# Design review: an antibody Fv against a Bacillota quinol monooxygenase

The starting design is an antibody Fv that sits on its target, a quinol monooxygenase from Bacillota, mainly through the heavy chain (HC), with a small contribution from the light chain (LC). All structures and changes in binding described here are computed predictions, not measurements.

Target sequence: MIKIVAKNYVKADKVKDYIELAKKLVIATNDKDAGCVHYQLYQDTKDPQVLTFLEEWESEEHLKQHMEAEHFKEMVPALSKFQEKPGELNIYRVAE

Starting design: VH: EVQLVESGAEVKKPGASVKVSCKASGYTFTTAVFHWVRQAPGQRLEWMGWILWFIGYAKYSQKFQDRVTITRDTSASTAYMELSSLRSEDTAIYYCARDDEKRYYYGLGFGGGVFAYWGQGTLVTVSS VL: QSALTQPASVSGSPGQSITISCTGTSSDVEDLDYVSWFQQHPGKAPKLMLYDVSKRPSGVSSRFSGSKSGNTASLTISGLQAEDEADYYCSSTLSENKYVFGGGTKLTVL

Here is the predicted structure of the unmutated complex.
Amino acid sequence: MIKIVAKNYVKADKVKDYIELAKKLVIATNDKDAGCVHYQLYQDTKDPQVLTFLEEWESEEHLKQHMEAEHFKEMVPALSKFQEKPGELNIYRVAE
Amino acid sequence: EVQLVESGAEVKKPGASVKVSCKASGYTFTTAVFHWVRQAPGQRLEWMGWILWFIGYAKYSQKFQDRVTITRDTSASTAYMELSSLRSEDTAIYYCARDDEKRYYYGLGFGGGVFAYWGQGTLVTVSS
Amino acid sequence: QSALTQPASVSGSPGQSITISCTGTSSDVEDLDYVSWFQQHPGKAPKLMLYDVSKRPSGVSSRFSGSKSGNTASLTISGLQAEDEADYYCSSTLSENKYVFGGGTKLTVL
């Protein structure tokens, strides 16, 4: 079980465009990607430019397959063009 | 302090393969990206590929994709680059380089490639 | 051809400021937001001097600064010192599987 927190800093004038495209990625990921336990976009309640994917995957192999999927390869580069700066990625496993 | 220590120099014949190791000391962040970059004598730096430490997912430059394999062993804290079908023009110093900043774009097309830490380099000589 | 072009050499005297340019020369290099700069002394590995155009990693002197305008990124070294004599490379990421380095600039301190 792998948890991902992918925080994105989106250009002020691109927030609506980012959310629109990101929702398509969320739908495609939940519909098509095996081992996807949770995959959703969240907006920070204090800063509307902060958009975060919260993800949960059954295994590393499922995450790897997600990154190789056509919808990932097509949509993720397009989403990156709306970012005003690099995001922050945190990866967690269940504490032992 | 992050240190990258590469394996020793190699002398190879044309047609052989070489596998260079890069051992990281200290803690390796799960989001770390290891790059392999080479430099032929008197030439510019040339990017060969990267591996995402966490899942072992690798990407290669188009020039090398048919001959290079990049892997890692998390228990040994070591990344590897194997180059096959060696030619004399593959004579170069092979560097590993790593980013420890938790930066990303999921597309990995922009914003990556800081190359924050470098190994000492491994000289590979291909001679007939 | 390289997608990034640098002058082959630059020179300056101790105490002067010098600037090294890095110009995108293909349509693939439209946005230089993620340019890094490296210093390489003879027989040594490259050392990161700047990333994201103008950010300095810990331990790099404030004499090193960076900027960009259009398709050109610039490294400026102020208060030039003898130990600054080295080769300098810029780099940029063009896609997930294409990372490029400039041809390098030899800095001579006279």
């Amino acid at each position: 079980m792998i948890k991902i927190v992918a925080k994105n800093y989106v250009k002020a004038d691109k927030v609506k465009d980012y959310i629109e495209l990101a929702k398509k990625l969320v739908i495609a990921t939940n519909d098509k990607d095996a081992g996807c336990v949770h995959y959703q976009l969240y907006q920070d309640t204090k800063d509307p430019q902060v958009l975060t994917f919260l993800e949960e995957w059954e295994s590393e192999e499922h995450l790897k397959q997600h990154m190789e999927a056509e919808h990932f390869k097509e949509m993720v580069p397009a989403l990156s063009k709306f970012q005003e700066k690099p995001g922050e990625l945190n990866i967690y496993r269940v504490a032992e | 302090e992050v240190q990258l220590v590469e394996s020793g120099a190699e002398v190879k014949k044309p047609g052989a393969s070489v596998k260079v190791s890069c051992k990281a000391s200290g803690y390796t962040f799960t989001t770390a990206v290891f790059h392999w970059v080479r430099q032929a004598p008197g030439q510019r730096l040339e990017w060969m590929g990267w591996i995402l430490w966490f899942i072992g997912y690798a990407k290669y430059s188009q020039k090398f994709q048919d001959r290079v394999t990049i892997t890692r062993d998390t228990s040994a804290s070591t990344a590897y680059m194997e180059l096959s079908s060696l030619r004399s023009e593959d004579t170069a110093i092979y560097y590993c380089a790593r980013d420890d900043e938790k930066r990303y774009y999921y597309g990995l097309g922009f914003g990556g490639g800081v190359f924050a830490y470098w190994g000492q380099g491994t000289l590979v000589t291909v001679s007939s | 051809q390289s997608a990034l072009t640098q002058p082959a050499s630059v020179s300056g005297s101790p105490g002067q400021s010098i600037t090294i340019s890095c110009t995108g020369t293909s349509s693939d290099v439209e946005d230089l937001d993620y340019v890094s700069w490296f210093q390489q002394h003879p027989g040594k590995a490259p050392k990161l001097m700047l990333y994201d155009v103008s950010k300095r990693p810990s331990g790099v002197s404030s004499r090193f600064s960076g900027s960009k305008s259009g398709n050109t990124a610039s490294l400026t070294i102020s208060g030039l010192q003898a130990e600054d004599e080295a080769d300098y490379y810029c780099s940029s990421t063009l896609s997930e599987n294409k990372y490029v380095f400039g041809g390098g600039t030899k800095l001579t301190v006279l």

Numbering is sequential along each chain, not by an antibody scheme. Binder residues carry HC or LC, and unprefixed residues are the target's.

In CDR-H2, HC I55 and HC Y57 lie along the helical stretch from E60 to E68, while HC F54 meets the strand residues I2 and I91. HC T31 of CDR-H1 rests against L89 and I91. CDR-H3 follows the segment from Q83 to L89 and reaches A6, E55 and F72. HC R103 and LC Y34 both touch P86.

## Round 1: HC F110->D

HC F110, in CDR-H3, has no consistent contact with the target. With aspartate in its place, predicted affinity falls sharply, and the replacement is dropped. The variant cannot be placed reliably on the target. Contacts do not explain the loss, though the ring may support the loop's shape.

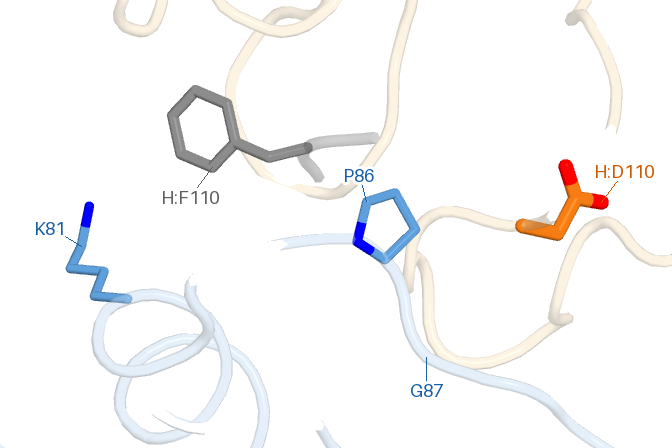
HC F110->D overlaid on the earlier pose near K81, P86 and G87, with the old side chain gray, the new one orange and target residues blue. Dashes in these pictures mark polar contacts in a single prediction; the description keeps to bonds found in a majority of the models.

## Round 2: HC Y104->F

HC Y104, in CDR-H3, touches L89 and forms a backbone-to-backbone hydrogen bond with G87. Predicted binding after the replacement is on par with that of the parent sequence, which stays. Phenylalanine keeps both interactions and lies against A6, G87 and E88, so the hydroxyl appears dispensable.

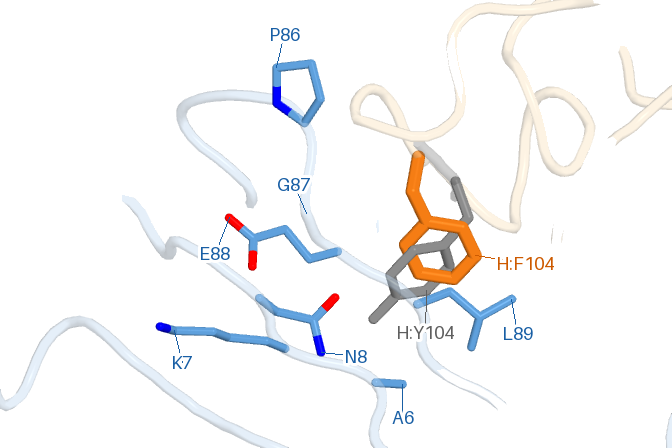
HC Y104->F with A6, K7, N8 and P86 through L89.

## Round 3: HC G56->Q and HC Y106->F

HC G56, in CDR-H2, only grazes K64. HC Y106, in CDR-H3, contacts A6, E55, F72 and L89 and hydrogen-bonds to E55. Taken together, the replacements tend to improve predicted binding, and both enter the parent sequence.

The pose shifts. HC Q56 forms a backbone-mediated hydrogen bond with K64, and HC F106 moves onto M67, L89 and I91, nonpolar partners that suit a ring without a hydroxyl. E68 gains a hydrogen bond from HC Y57 and a salt bridge with HC K59, while HC Y105 reaches A6. Neither replacement can be credited alone.

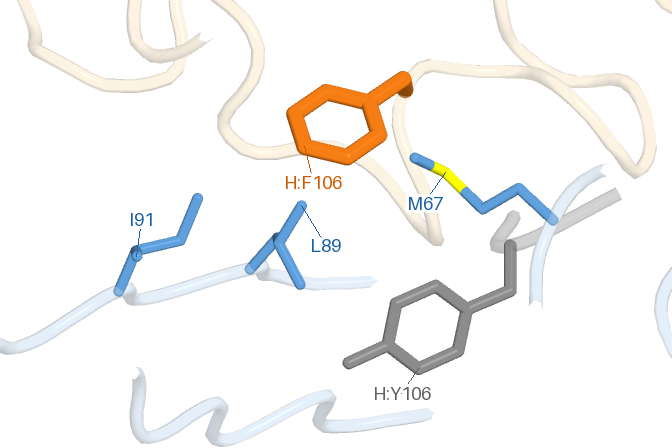
HC Y106->F with M67, L89 and I91, the old binder overlaid on the new pose.

## Round 4: HC K102->F

HC K102, in CDR-H3, brushes G87, E88 and L89. Predicted affinity for the replacement: essentially unaltered, so lysine stays. The ring settles on L89 in a shifted pose, and HC Y57 bonds to the M67 backbone, but E68 loses its hydrogen bond and salt bridge. The gains and losses may cancel.

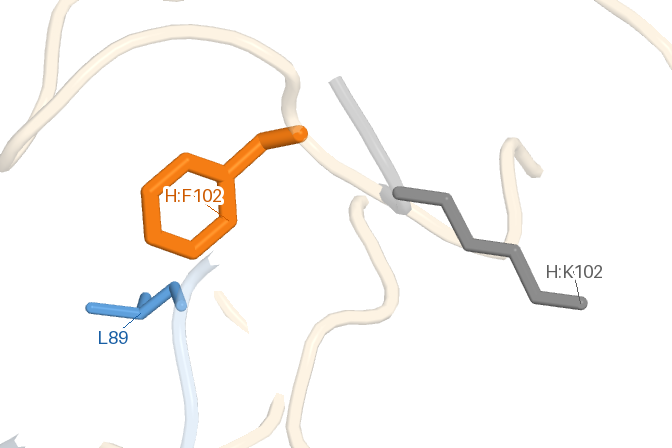
HC K102->F with L89, the old binder overlaid on the new pose.

## Round 5: HC Y105->I

HC Y105, in CDR-H3, now contacts A6, E55 and F72 and hydrogen-bonds to E55. Set against the parent sequence, the isoleucine variant is superior in predicted binding and is carried forward.

The pose moves again, placing isoleucine on P86. HC Y104 regains its backbone bond with G87 and lies against G87 and E88, while HC F106 leaves M67 and L89 and HC L108 leaves F72. A smaller nonpolar side chain on the proline may let the loop pair better with the target's strand.

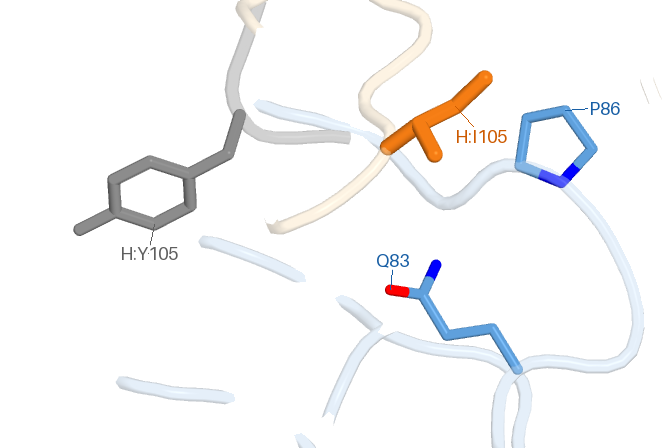
HC Y105->I with Q83 and P86, the old binder overlaid on the new pose.

## Round 6: HC L52->W

HC L52, in CDR-H2, touches M67. Tryptophan versus the parent sequence in predicted binding: advantage to the variant, which is adopted. The indole spans L63, M67 and I91, bridging helix and strand. Broader coverage of this hydrophobic patch probably outweighs the contacts that HC Y57 loses with K64 and E68, including its hydrogen bond.

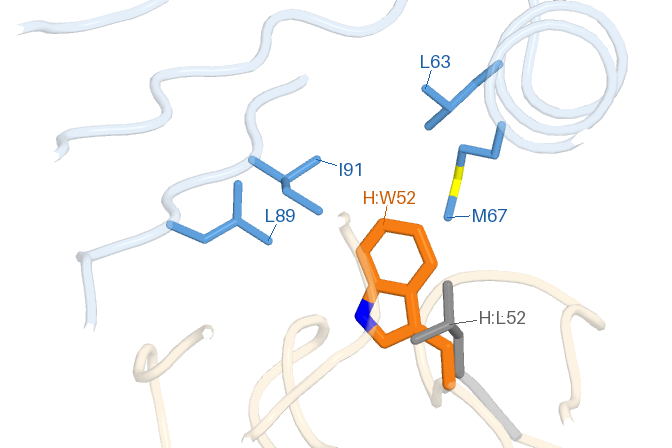
HC L52->W with L63, M67, L89 and I91.

## Round 7: HC L108->H

HC L108, in CDR-H3, rests on M67 and L89. When histidine goes in, predicted affinity holds, and the parent sequence is retained. Histidine finds no lasting partner, while HC Y57 picks up E68. The leucine's contacts seem to contribute little.

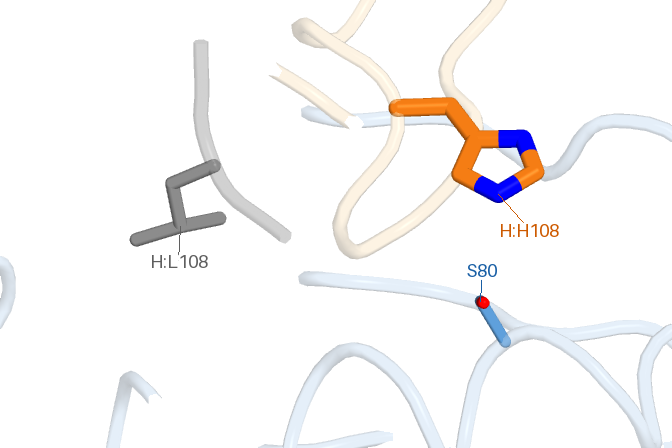
HC L108->H with S80, the old binder overlaid on the new pose.

## Round 8: HC K102->F

In the current parent sequence, HC K102 pairs backbone to backbone with L89. Modelled binding after the replacement is worse, and lysine stays. Phenylalanine loses that hydrogen bond and only skims G87. HC I105 comes off P86, although HC W52 gains L89.

The same replacement is neutral in round 4, where there is no such bond to lose. The side chain may therefore matter through its effect on the loop's backbone.

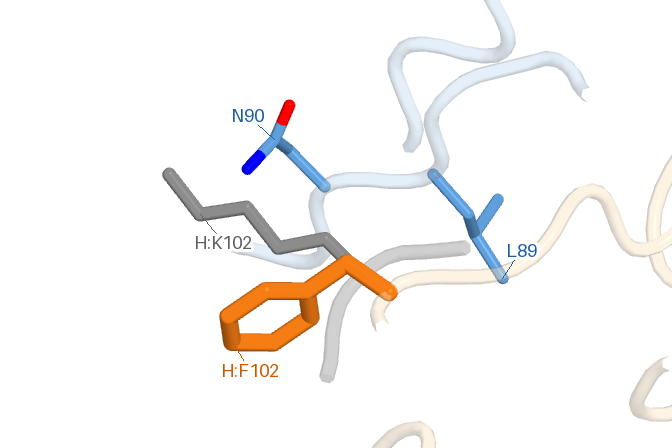
HC K102->F with L89 and N90.

## Round 9: HC I55->D

HC I55 lies against E60 and K64 on the helix. Consider aspartate here, which is predicted to worsen binding greatly and is not kept. No dependable pose emerges. Isoleucine can cover the aliphatic stems of these charged residues, so lost nonpolar contact is a plausible cause, perhaps compounded by repulsion from E60.

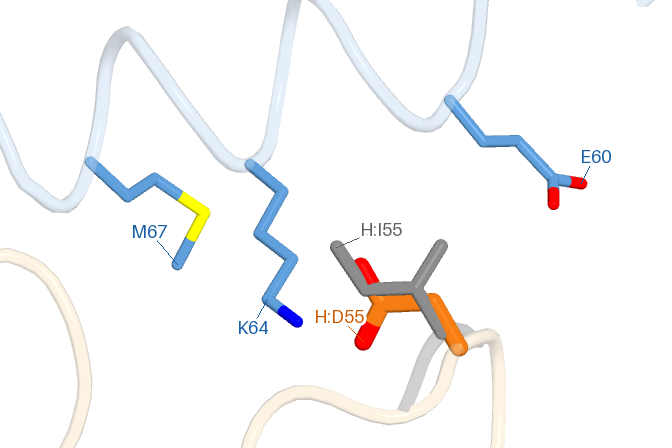
HC I55->D overlaid on the earlier pose, with E60, K64 and M67.

## Round 10: HC Y57->V

HC Y57 sits on M67. Predicted affinity with valine: compromised, so tyrosine remains. Valine still touches M67 and adds K64, and HC F106 gains F72. These contacts do not account for the decline, though a broad ring may cover methionine better than a short branched side chain.

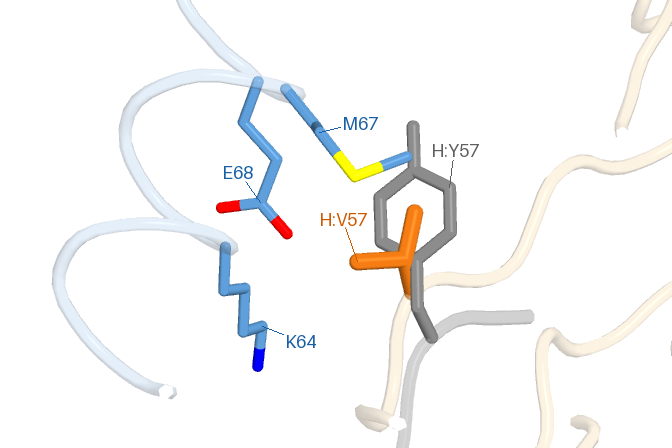
HC Y57->V with K64, M67 and E68.

## Round 11: HC I55->N and HC I105->S

HC I55 contacts E60 and K64, and HC I105 contacts P86. Set against the parent sequence, the double variant is far inferior in computed binding and is discarded.

In a shifted pose, asparagine merely grazes E60, L63, K64 and M67, and serine has no stable contact. The hydrogen bonds from HC K102 to L89 and from HC Y104 to N8 disappear, while HC F106 gains F72. Trading nonpolar side chains for polar ones probably loosens the fit, but their shares of the loss cannot be separated.

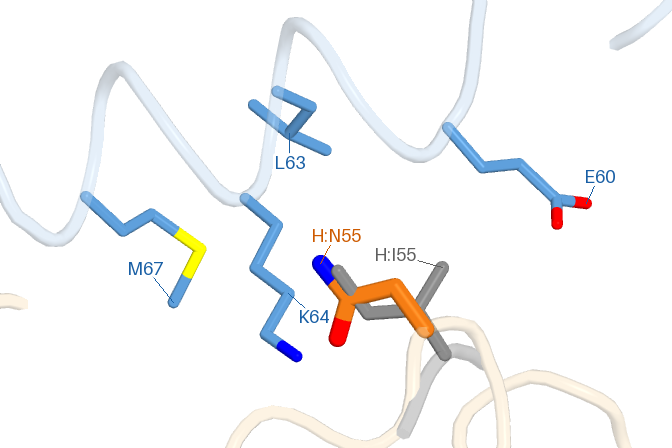
HC I55->N with E60, L63, K64 and M67.

## Round 12: HC K102->F and HC L108->H

HC K102 bonds to the L89 backbone, and HC L108 touches M67 and L89. The pair versus the parent sequence in predicted binding: advantage to the parent sequence, which stands.

The binder shifts, leaving phenylalanine against L89 without the backbone bond and histidine just reaching S80. HC Y104 trades A6 and its bond to N8 for V76, and HC T31 loses I91. A new HC W52 contact with L89 and a backbone-mediated bond between HC G107 and S80 apparently fail to compensate. Rounds 7 and 8 point to HC K102->F as the likelier cause.

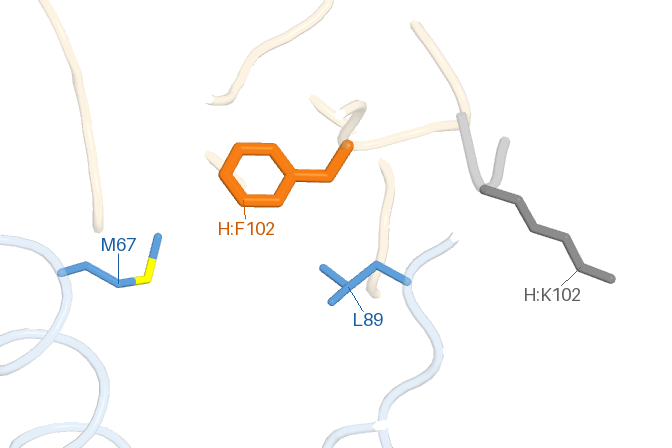
HC K102->F with M67 and L89, the old binder overlaid on the new pose.

## Round 13: HC K102->M

Methionine is flexible like lysine but uncharged. When it replaces HC K102, the backbone partner of L89, predicted affinity falls, so lysine is kept. The pose shifts and methionine hardly meets L89. HC R103 loses P86, and HC Y104 loses E88 and its bond with G87, although HC Y57 gains E68 and HC F106 gains F72. Disturbed backbone pairing is again the likely cost.

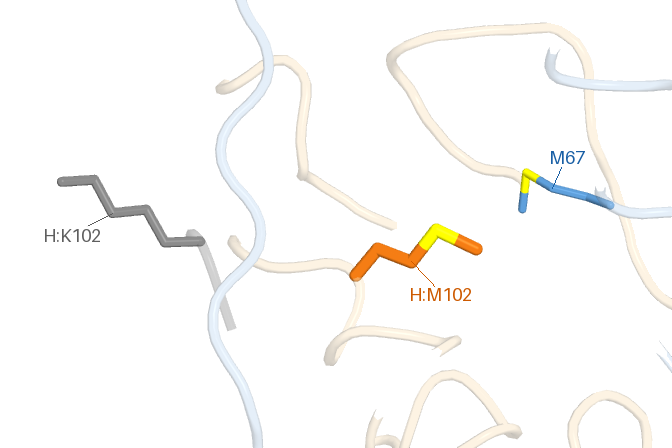
HC K102->M with M67, the old binder overlaid on the new pose.

## Round 14: HC Y104->F

HC Y104 now contacts A6, G87, E88 and L89, with hydrogen bonds to N8 and the backbones of K7 and G87. Expected binding after the replacement is level with that of the parent sequence, and tyrosine stays. Phenylalanine preserves the packing and the G87 bond but lacks the bonds to K7 and N8, while HC Y57 gains E68. As in round 2, ring and backbone seem to do the work.

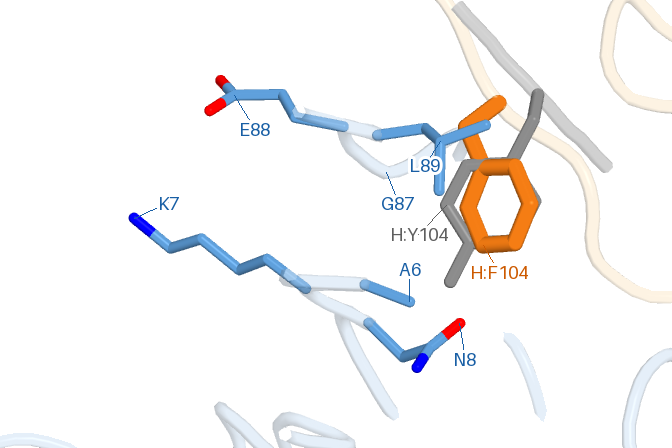
HC Y104->F with A6, K7, N8, G87, E88 and L89.

## Round 15: HC L108->R

HC L108 lies on M67 and L89. Consider arginine, which tends to leave predicted binding alone and is not adopted. It makes no persistent contact, while HC W52 gains L89 and HC I55 gains M67. Other residues may cover what leucine vacates, and the tolerance of histidine also suggests a permissive position.

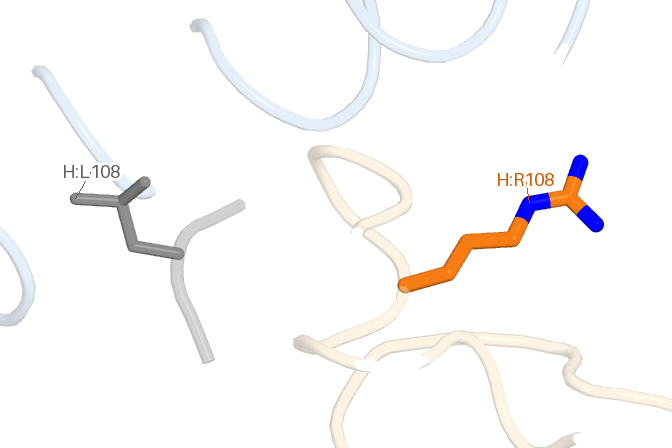
HC L108->R, the old binder overlaid on the new pose, with no target residue near enough to draw.

## The resulting design: HC L52->W, G56->Q, Y105->I and Y106->F

The best design is the parent sequence established in round 6. Its predicted binding is far better than that of the start, and its modelled interface is moderately confident.

Final design: VH: EVQLVESGAEVKKPGASVKVSCKASGYTFTTAVFHWVRQAPGQRLEWMGWIWWFIQYAKYSQKFQDRVTITRDTSASTAYMELSSLRSEDTAIYYCARDDEKRYIFGLGFGGGVFAYWGQGTLVTVSS VL: QSALTQPASVSGSPGQSITISCTGTSSDVEDLDYVSWFQQHPGKAPKLMLYDVSKRPSGVSSRFSGSKSGNTASLTISGLQAEDEADYYCSSTLSENKYVFGGGTKLTVL

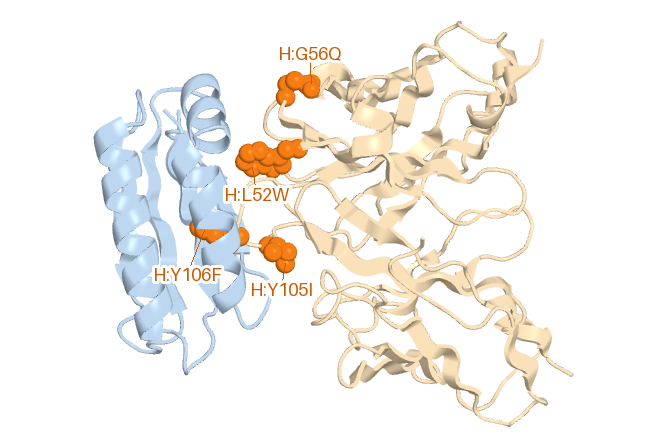
The whole final complex, with the target pale blue, the binder pale orange and side chains that differ from the start as orange spheres.

## What this target wants from a binder

The predictions favor broad nonpolar coverage of L63, M67 and I91, supplied by tryptophan at HC 52 alongside HC F54 and HC T31. Along the helix, they prefer isoleucine at HC 55 and tyrosine over valine at HC 57.

In CDR-H3, they favor backbone pairing with G87 and L89, with lysine at HC 102 and either tyrosine or phenylalanine at HC 104. A compact hydrophobe at HC 105 suits P86. HC F106 ends up against F53, V76, L79 and S80, with a backbone-mediated bond to Q83, though its predicted benefit is seen only together with HC Q56. HC 108 tolerates histidine or arginine, and polar bonds to E55 and E68 appear expendable.

The predictions argue against aspartate at HC 55 or HC 110, small polar residues at HC 55 and HC 105 together, and nonpolar replacements at HC 102 once its backbone pairs with L89.